# A nanobody against barrier-to-autointegration factor

How do you hold on to a patch of protein where acids, bases and amides sit side by side with exposed backbone? Water already serves these groups well, so a binder has to replace whatever it pushes aside. That is the problem posed by our site on barrier-to-autointegration factor from Littorina saxatilis.

Here is the target: MSQSTSQSTTQKHTAFVGAPMTNQPVTAIPGIGKVLGNRLNENGYPDAPAVYGQYLKDGKDPVTFKADMKADCGANSKQQSDCHGAMKEWGDQHFH

And here is our starting nanobody: EVQLVESGGGLVQPGGSLRLSCVGSGRTFSEYSVGWYRQAPGQEPEFLARILVLGSTFYADSVKGRFTISRDLAKSTVYLQMDYLKPEDTAVYYCNANNRRLGESAWGQGTQVTVSS

A model of the two together, with the target as the first chain:
Amino acid sequence: MSQSTSQSTTQKHTAFVGAPMTNQPVTAIPGIGKVLGNRLNENGYPDAPAVYGQYLKDGKDPVTFKADMKADCGANSKQQSDCHGAMKEWGDQHFH
Amino acid sequence: EVQLVESGGGLVQPGGSLRLSCVGSGRTFSEYSVGWYRQAPGQEPEFLARILVLGSTFYADSVKGRFTISRDLAKSTVYLQMDYLKPEDTAVYYCNANNRRLGESAWGQGTQVTVSS
């Protein structure tokens, strides 16, 4: 038995981190589907840049950001990890 | 800044019901999402339920079907109806109000709920 990888949305993740974030809906973010996306939209996150803005406000701290996603849209632990990983990698690839 | 006061806690028998209230003052509740959390001694806080700015709700799996969050915006009040209470529901219950557009987050001081025969 191999160690399972935690990444189950590799294509969505790759597409998100490899593209400009401008005008992307929240549902483009790994871990965020229609239900969570609608909740984010209702709760002050109109688009993916708004979620990235919260990540920056959280000091890029994984624990704080994941707690905010749970509070703001009800993300479970897998969805929290996917969303955080996408924010972190997007920032790593687009800011030097 | 919004200020929150919880009430409605108390002692209740297993199988009983209780309704908690979270009353906000200062700015209007219509601009805040409001959630309920609980914490038992020696444990981490547990998310229970949240009502969003436009009225959508979601719940932790542990309380889904037993707890119902609702609000009365005219009274600046959010409620947590708790049915079929169990001893495991014993905790201090807190409400939290968030406005992410303004970067504001507030907590109440908590209300004790004890479920015991």

Every structure and binding effect I describe is a model prediction, and experiments might tell a different story. Residues are numbered sequentially along each chain, without an antibody numbering scheme.

At the outset, the binder's CDR2 lies against the target's R39 and E42 and reaches across to A71 through G74. In CDR1, S33 hydrogen-bonds to the target's N43. Framework F47 rests on the target's K70, and R100 in CDR3 forms salt bridges with the target's D68 and D72. Mutations are always in the binder, and each mutant is built on, and judged against, the best design so far.

## Along CDR2

After R50Y+T57E, the binder is predicted to bind far more loosely, so we keep the starting design. R50 had packed on the target's A71 and hydrogen-bonded to its backbone, while T57 only grazed the target's R39. The mutant has no reliable docking arrangement. Tyrosine may be unable to reproduce arginine's flexible reach, but we cannot separate the two mutations.

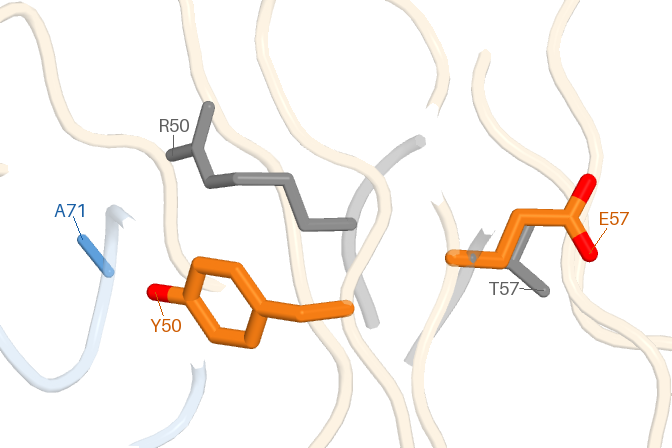
R50Y+T57E near the target's A71, with old side chains in gray, new ones in orange and target residues in blue. Throughout, dashed lines are the polar contacts of just the one model drawn; the description keeps to bonds found in a majority of the models.

V53T+G55L, compared with the best design so far, is predicted to enhance affinity, and we carry both forward. Position 53 still just brushes the target's E42, and leucine at 55 keeps the backbone hydrogen bond that glycine made to it. These contacts do not explain the gain.

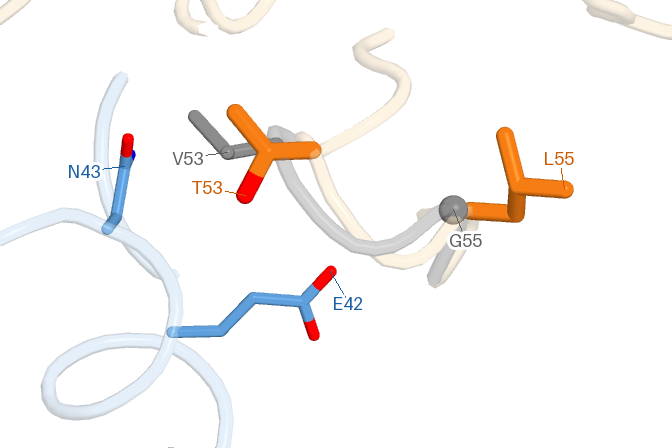
V53T+G55L beside the target's E42 and N43.

Following T53D+L54I, the modelled complex is less stable, and we drop the pair. Position 53 remains marginal. Isoleucine packs on the target's E42 as L54 did, but the backbone hydrogen bonds from binder positions 54 and 55 to E42 disappear, and a new bond from R100 to the target's Y45 does not compensate. Perhaps isoleucine's branching shifts the loop, or the added acid sits poorly near E42.

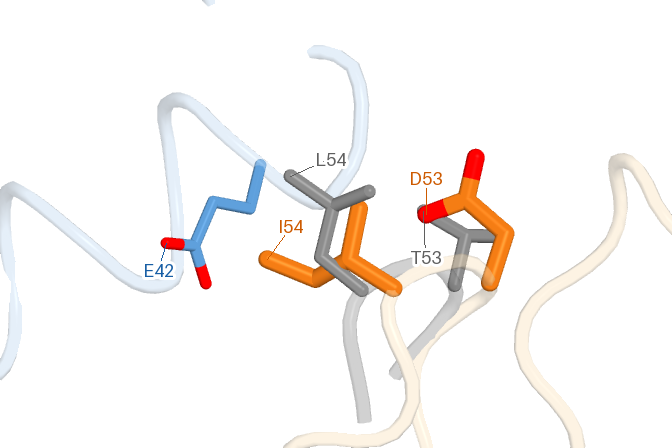
T53D+L54I next to the target's E42.

Per the model, F58E probably impairs recognition severely, and phenylalanine stays. Its ring had covered the target's R39, A71, D72, C73 and G74; with glutamate, no convincing complex emerges. You might expect an acid to suit R39, but it gives up a broad, flat surface and brings negative charge toward D72.

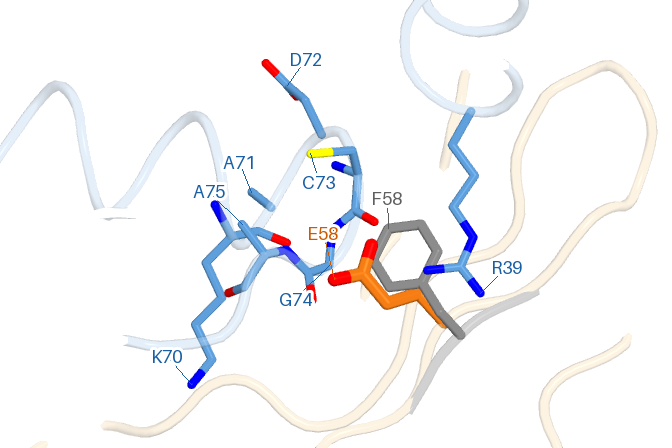
F58E laid onto the earlier pose, with the target's R39 and K70 through A75.

## CDR1 and the helix bearing the target's E42 and N43

Owing to S33N+L54Q, the computed complex weakens, so neither is kept. Asparagine retains serine's hydrogen bond to the target's N43 and adds some packing. Glutamine still lies against the target's E42, but the backbone bonds from binder positions 54 and 55 are lost again, which may account for the decline.

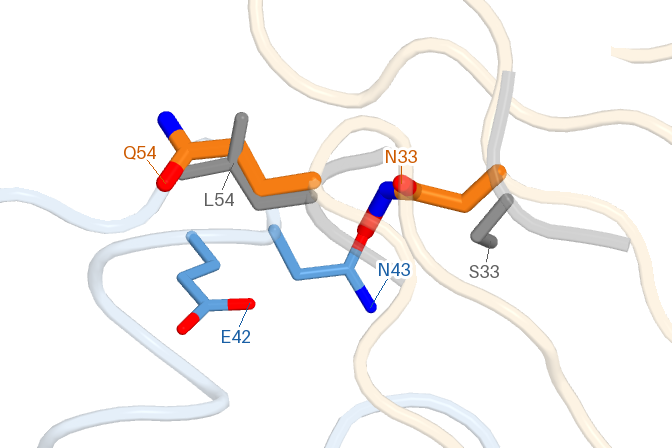
S33N+L54Q with the target's E42 and N43.

After S33R, predicted binding is far looser, and we retain serine. In place of a short hydroxyl-bearing side chain bonded to the target's N43, we have a long cation, and the model cannot settle on a placement. I suspect there is too little room.

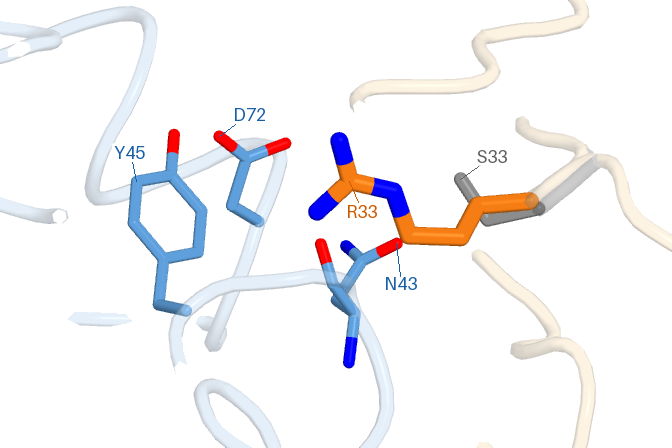
S33R laid onto the earlier pose, near the target's N43, Y45 and D72.

T53I+L54D is predicted to reduce affinity sharply against the best design so far, and is set aside. T53 had little contact, whereas L54 both packed on the target's E42 and bonded to it through the backbone. No dependable structure results. Aspartate facing glutamate is a plausible source of repulsion, though isoleucine may contribute.

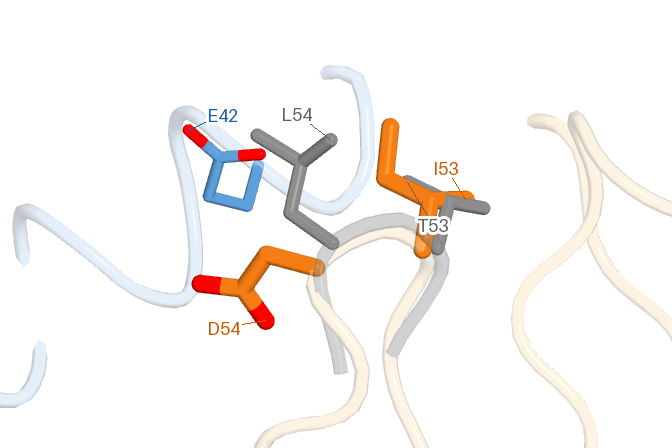
T53I+L54D by the target's E42.

Following S33N+R101E, the predicted complex is much less stable, and we discard it. Before, S33 bonded to the target's N43, and R101 in CDR3 only skimmed the target's G44; now the docking is uncertain. Asparagine was compatible with a defined complex earlier, so suspicion falls on reversing the charge near an acidic surface, although R101E is never tested alone.

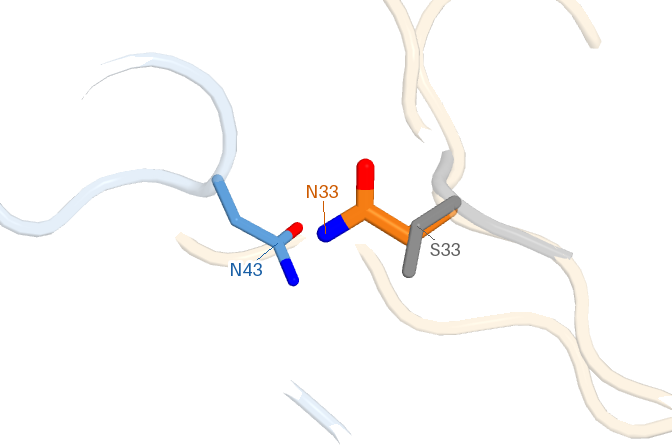
S33N laid onto the earlier pose, beside the target's N43.

Per the model, L52Q probably impairs recognition, so leucine remains. L52 packed on the target's R39, E42 and N43. Glutamine adds a hydrogen bond to the R39 backbone and still packs on R39 and E42, but lets go of N43. Apparently the new bond is worth less than a nonpolar fit against the stems of these polar side chains.

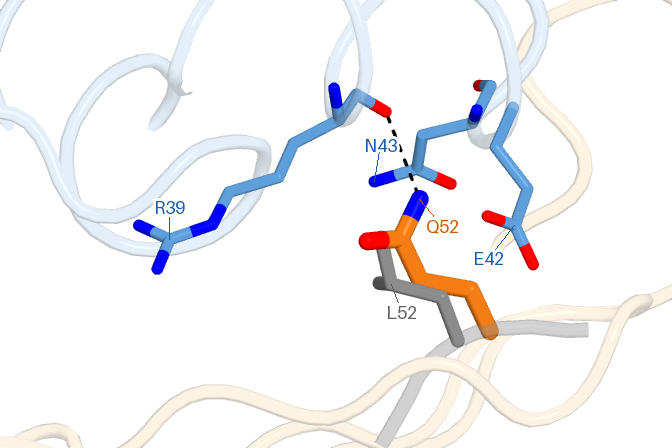
L52Q against the target's R39, E42 and N43.

Owing to S56T+S105E, the modelled complex strengthens, and this becomes the best design so far. Threonine keeps serine's hydrogen bond to the target's E42, while position 105 in CDR3 makes no lasting contact before or after. The extra methyl might steady the hydroxyl, but the contacts offer no clear explanation, and neither mutation can claim the credit.

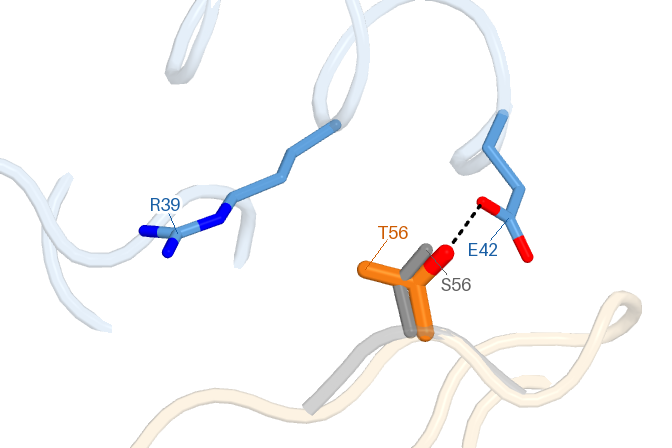
S56T near the target's R39 and E42.

After S33G, the binder is expected to bind about as before, and we stay with serine. The hydrogen bond to the target's N43 fades to a glancing touch. Meanwhile, the binder's N98 gains a hydrogen bond to the target's D72, and R100 packs on the target's G44. So the serine's bond seems dispensable, perhaps because CDR3 makes up for it.

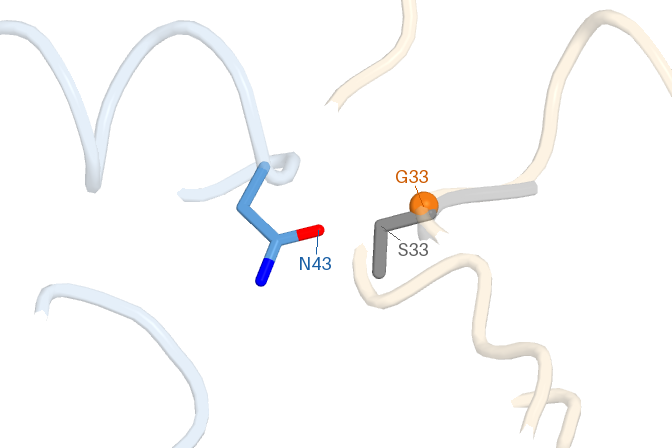
S33G beside the target's N43.

## CDR3 and the target's aspartates

N98R, compared with the best design so far, is predicted to enhance affinity, and we carry it forward. Asparagine hardly reached the target's D72. Arginine forms salt bridges with both D68 and D72, the acids that the binder's R100 also engages. With only one mutation in play, we can reasonably infer that its added length and positive charge suit this patch.

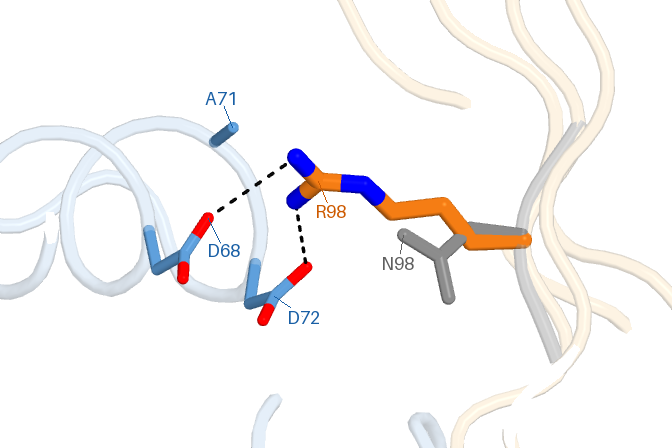
N98R with the target's D68, A71 and D72.

## The CDR2 face, from the target's R39 to G74

Following T53W+L54D, the computed complex is far less stable, and we reject the pair. The binder docks differently: positions 53 and 54 leave the target's E42 and merely graze its A71 and K70, respectively. The packing and backbone bond of L54 are gone. This again fits an acid being unwelcome beside E42, though the bulky tryptophan could also matter.

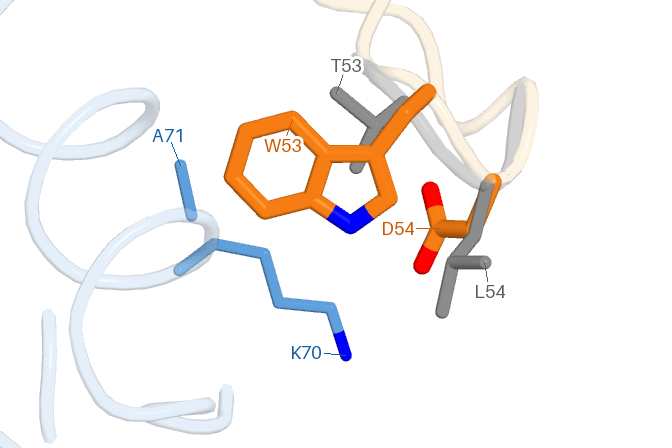
T53W+L54D near the target's K70 and A71, with the old binder laid onto the new pose.

Per the model, L52R+L54V probably impairs recognition greatly, so both leucines stay. Between them they had covered the target's R39, E42 and N43, and without them no credible arrangement appears. Arginine could crowd or repel R39, and the shorter, branched valine could disturb the loop at E42.

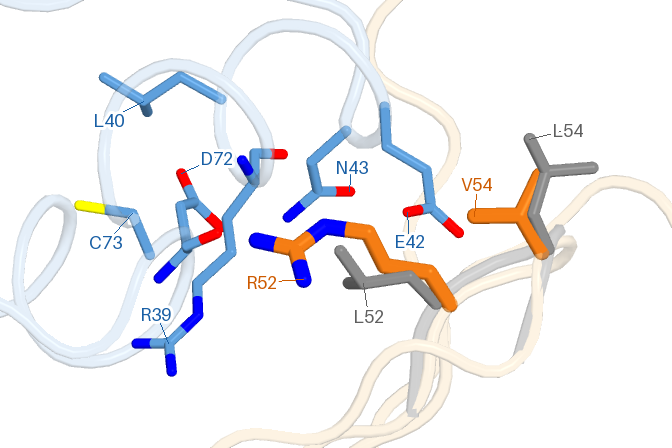
L52R+L54V laid onto the earlier pose, with the target's R39, L40, E42, N43, D72 and C73.

Owing to R50K+L52R, the predicted complex weakens drastically, and we keep neither. R50 had bonded to the backbone of the target's A71, and L52 had packed along the R39 helix; the mutant has no well-defined position. Lysine preserves the charge but lacks arginine's hydrogen-bonding geometry. Still, L52R alone might be enough to explain the loss.

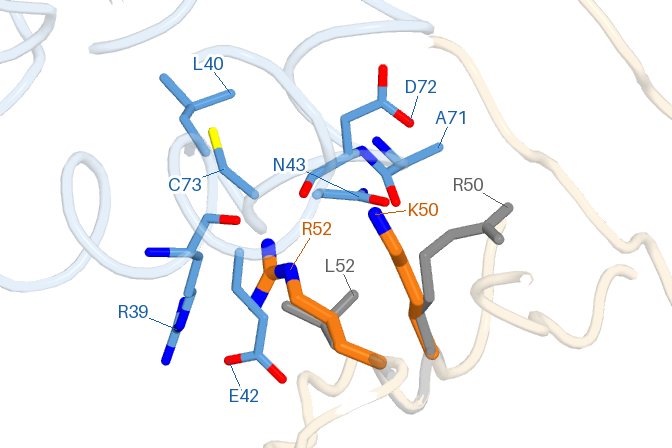
R50K+L52R laid onto the earlier pose, among the target's R39, L40, E42, N43 and A71 through C73.

After F58I+R101Y, the binder is predicted to bind much more loosely, and the pair is dropped. Tyrosine now packs on the target's G44, which R101 only skimmed. Isoleucine, however, keeps the target's R39 and C73 while losing A71, D72 and G74. That suggests hydrophobicity alone cannot replace the ring's breadth.

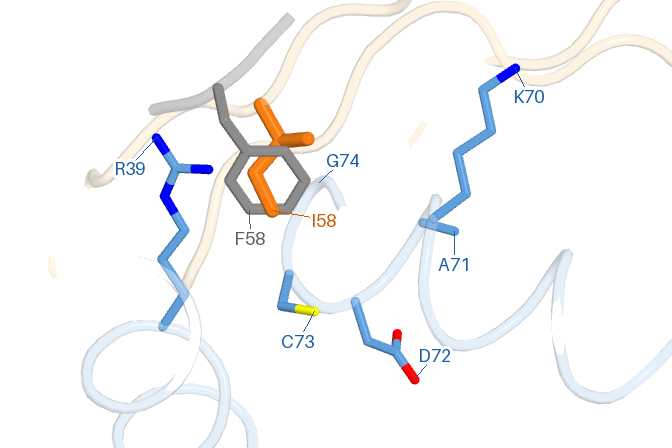
F58I with the target's R39 and K70 through G74.

F58T, set against the best design so far, is predicted to reduce affinity greatly, and is not kept. Threonine bonds to the backbone of the target's A71 and packs on C73 and G74, but gives up R39 and D72. The binder's R50 loses its own bond to A71. Elsewhere, the binder's T53 backbone bonds to E42, T56 packs on R39, and D61 forms a salt bridge with K70. Scattered new contacts seem a poor exchange for the aromatic ring.

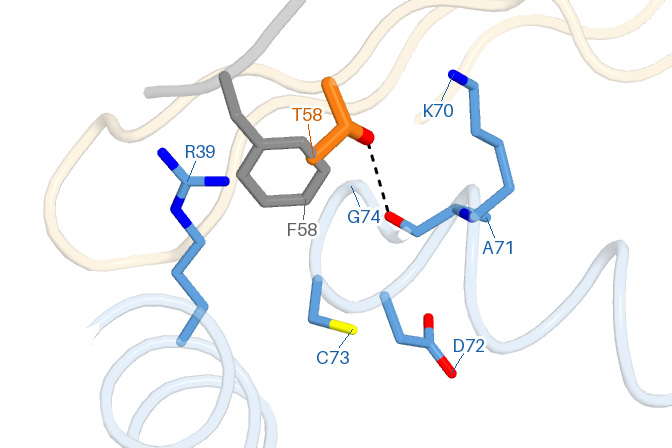
F58T with the target's R39 and K70 through G74.

Following L52F+F58S, the modelled complex is far less stable, and we leave both behind. L52 and F58 had each packed on the target's R39, with F58 extending to G74. Now no trustworthy docking is found. Serine presumably leaves that surface uncovered, and a ring at 52 evidently does not rescue it.

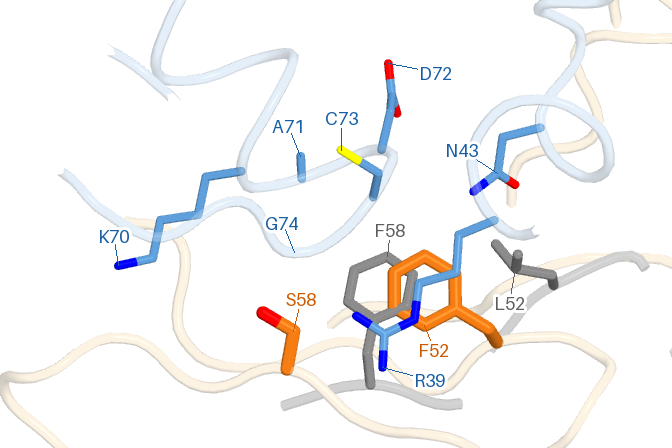
L52F+F58S with the target's R39, N43 and K70 through G74.

Per the model, S33M+L52P probably impairs recognition severely, so neither is adopted. S33 and L52 both met the target's N43, and the mutant cannot be placed with confidence. Methionine may be too large, and proline may distort CDR2 while removing leucine's packing.

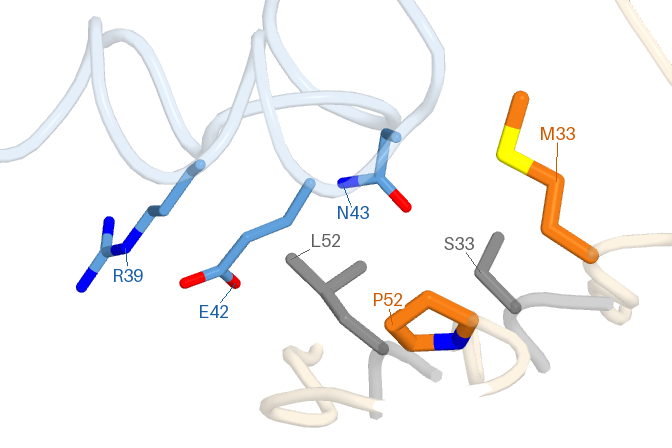
S33M+L52P near the target's R39, E42 and N43.

## The whole interface

The best design overall carries V53T+G55L+S56T+N98R+S105E. It is predicted to bind far better than the starting nanobody, with a confidently modelled interface.

Here is its sequence: EVQLVESGGGLVQPGGSLRLSCVGSGRTFSEYSVGWYRQAPGQEPEFLARILTLLTTFYADSVKGRFTISRDLAKSTVYLQMDYLKPEDTAVYYCNARNRRLGEEAWGQGTQVTVSS

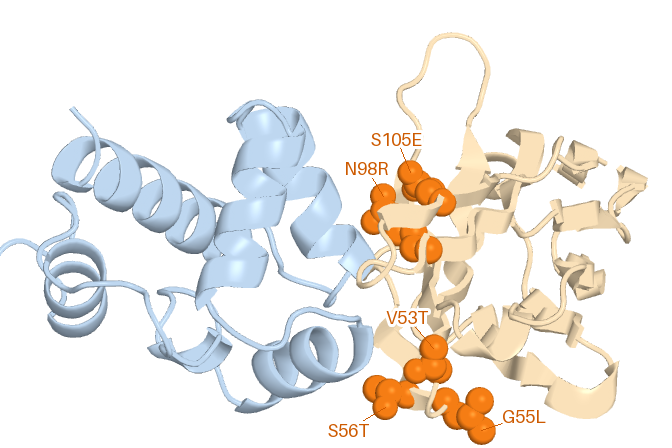
The whole final complex, with the target pale blue, the binder pale orange and side chains that differ from the start as orange spheres.

So what does this target want? The predictions favor a broad aromatic ring at binder position 58, spanning the target's R39 and A71 through G74, and leucine at 52 against R39, E42 and N43. Around the target's E42, they favor leucine at 54 with its backbone hydrogen bond intact, and a hydroxyl at 56. That preference at 54, like the one for arginine at 50 bonding to the A71 backbone, rests on paired mutations.

They also favor arginines at 98 and 100 facing the target's D68 and D72, with R100 reaching the target's Y45 and Q54 as well. Position 33 does best small, as serine or glycine. Framework F47 packs on the target's K70 and A71, but remains untested.

The predictions argue against bulk at 33, acids at the tip of CDR2, and trading the packing at 52 or 58 for a polar side chain, even one that makes a new hydrogen bond.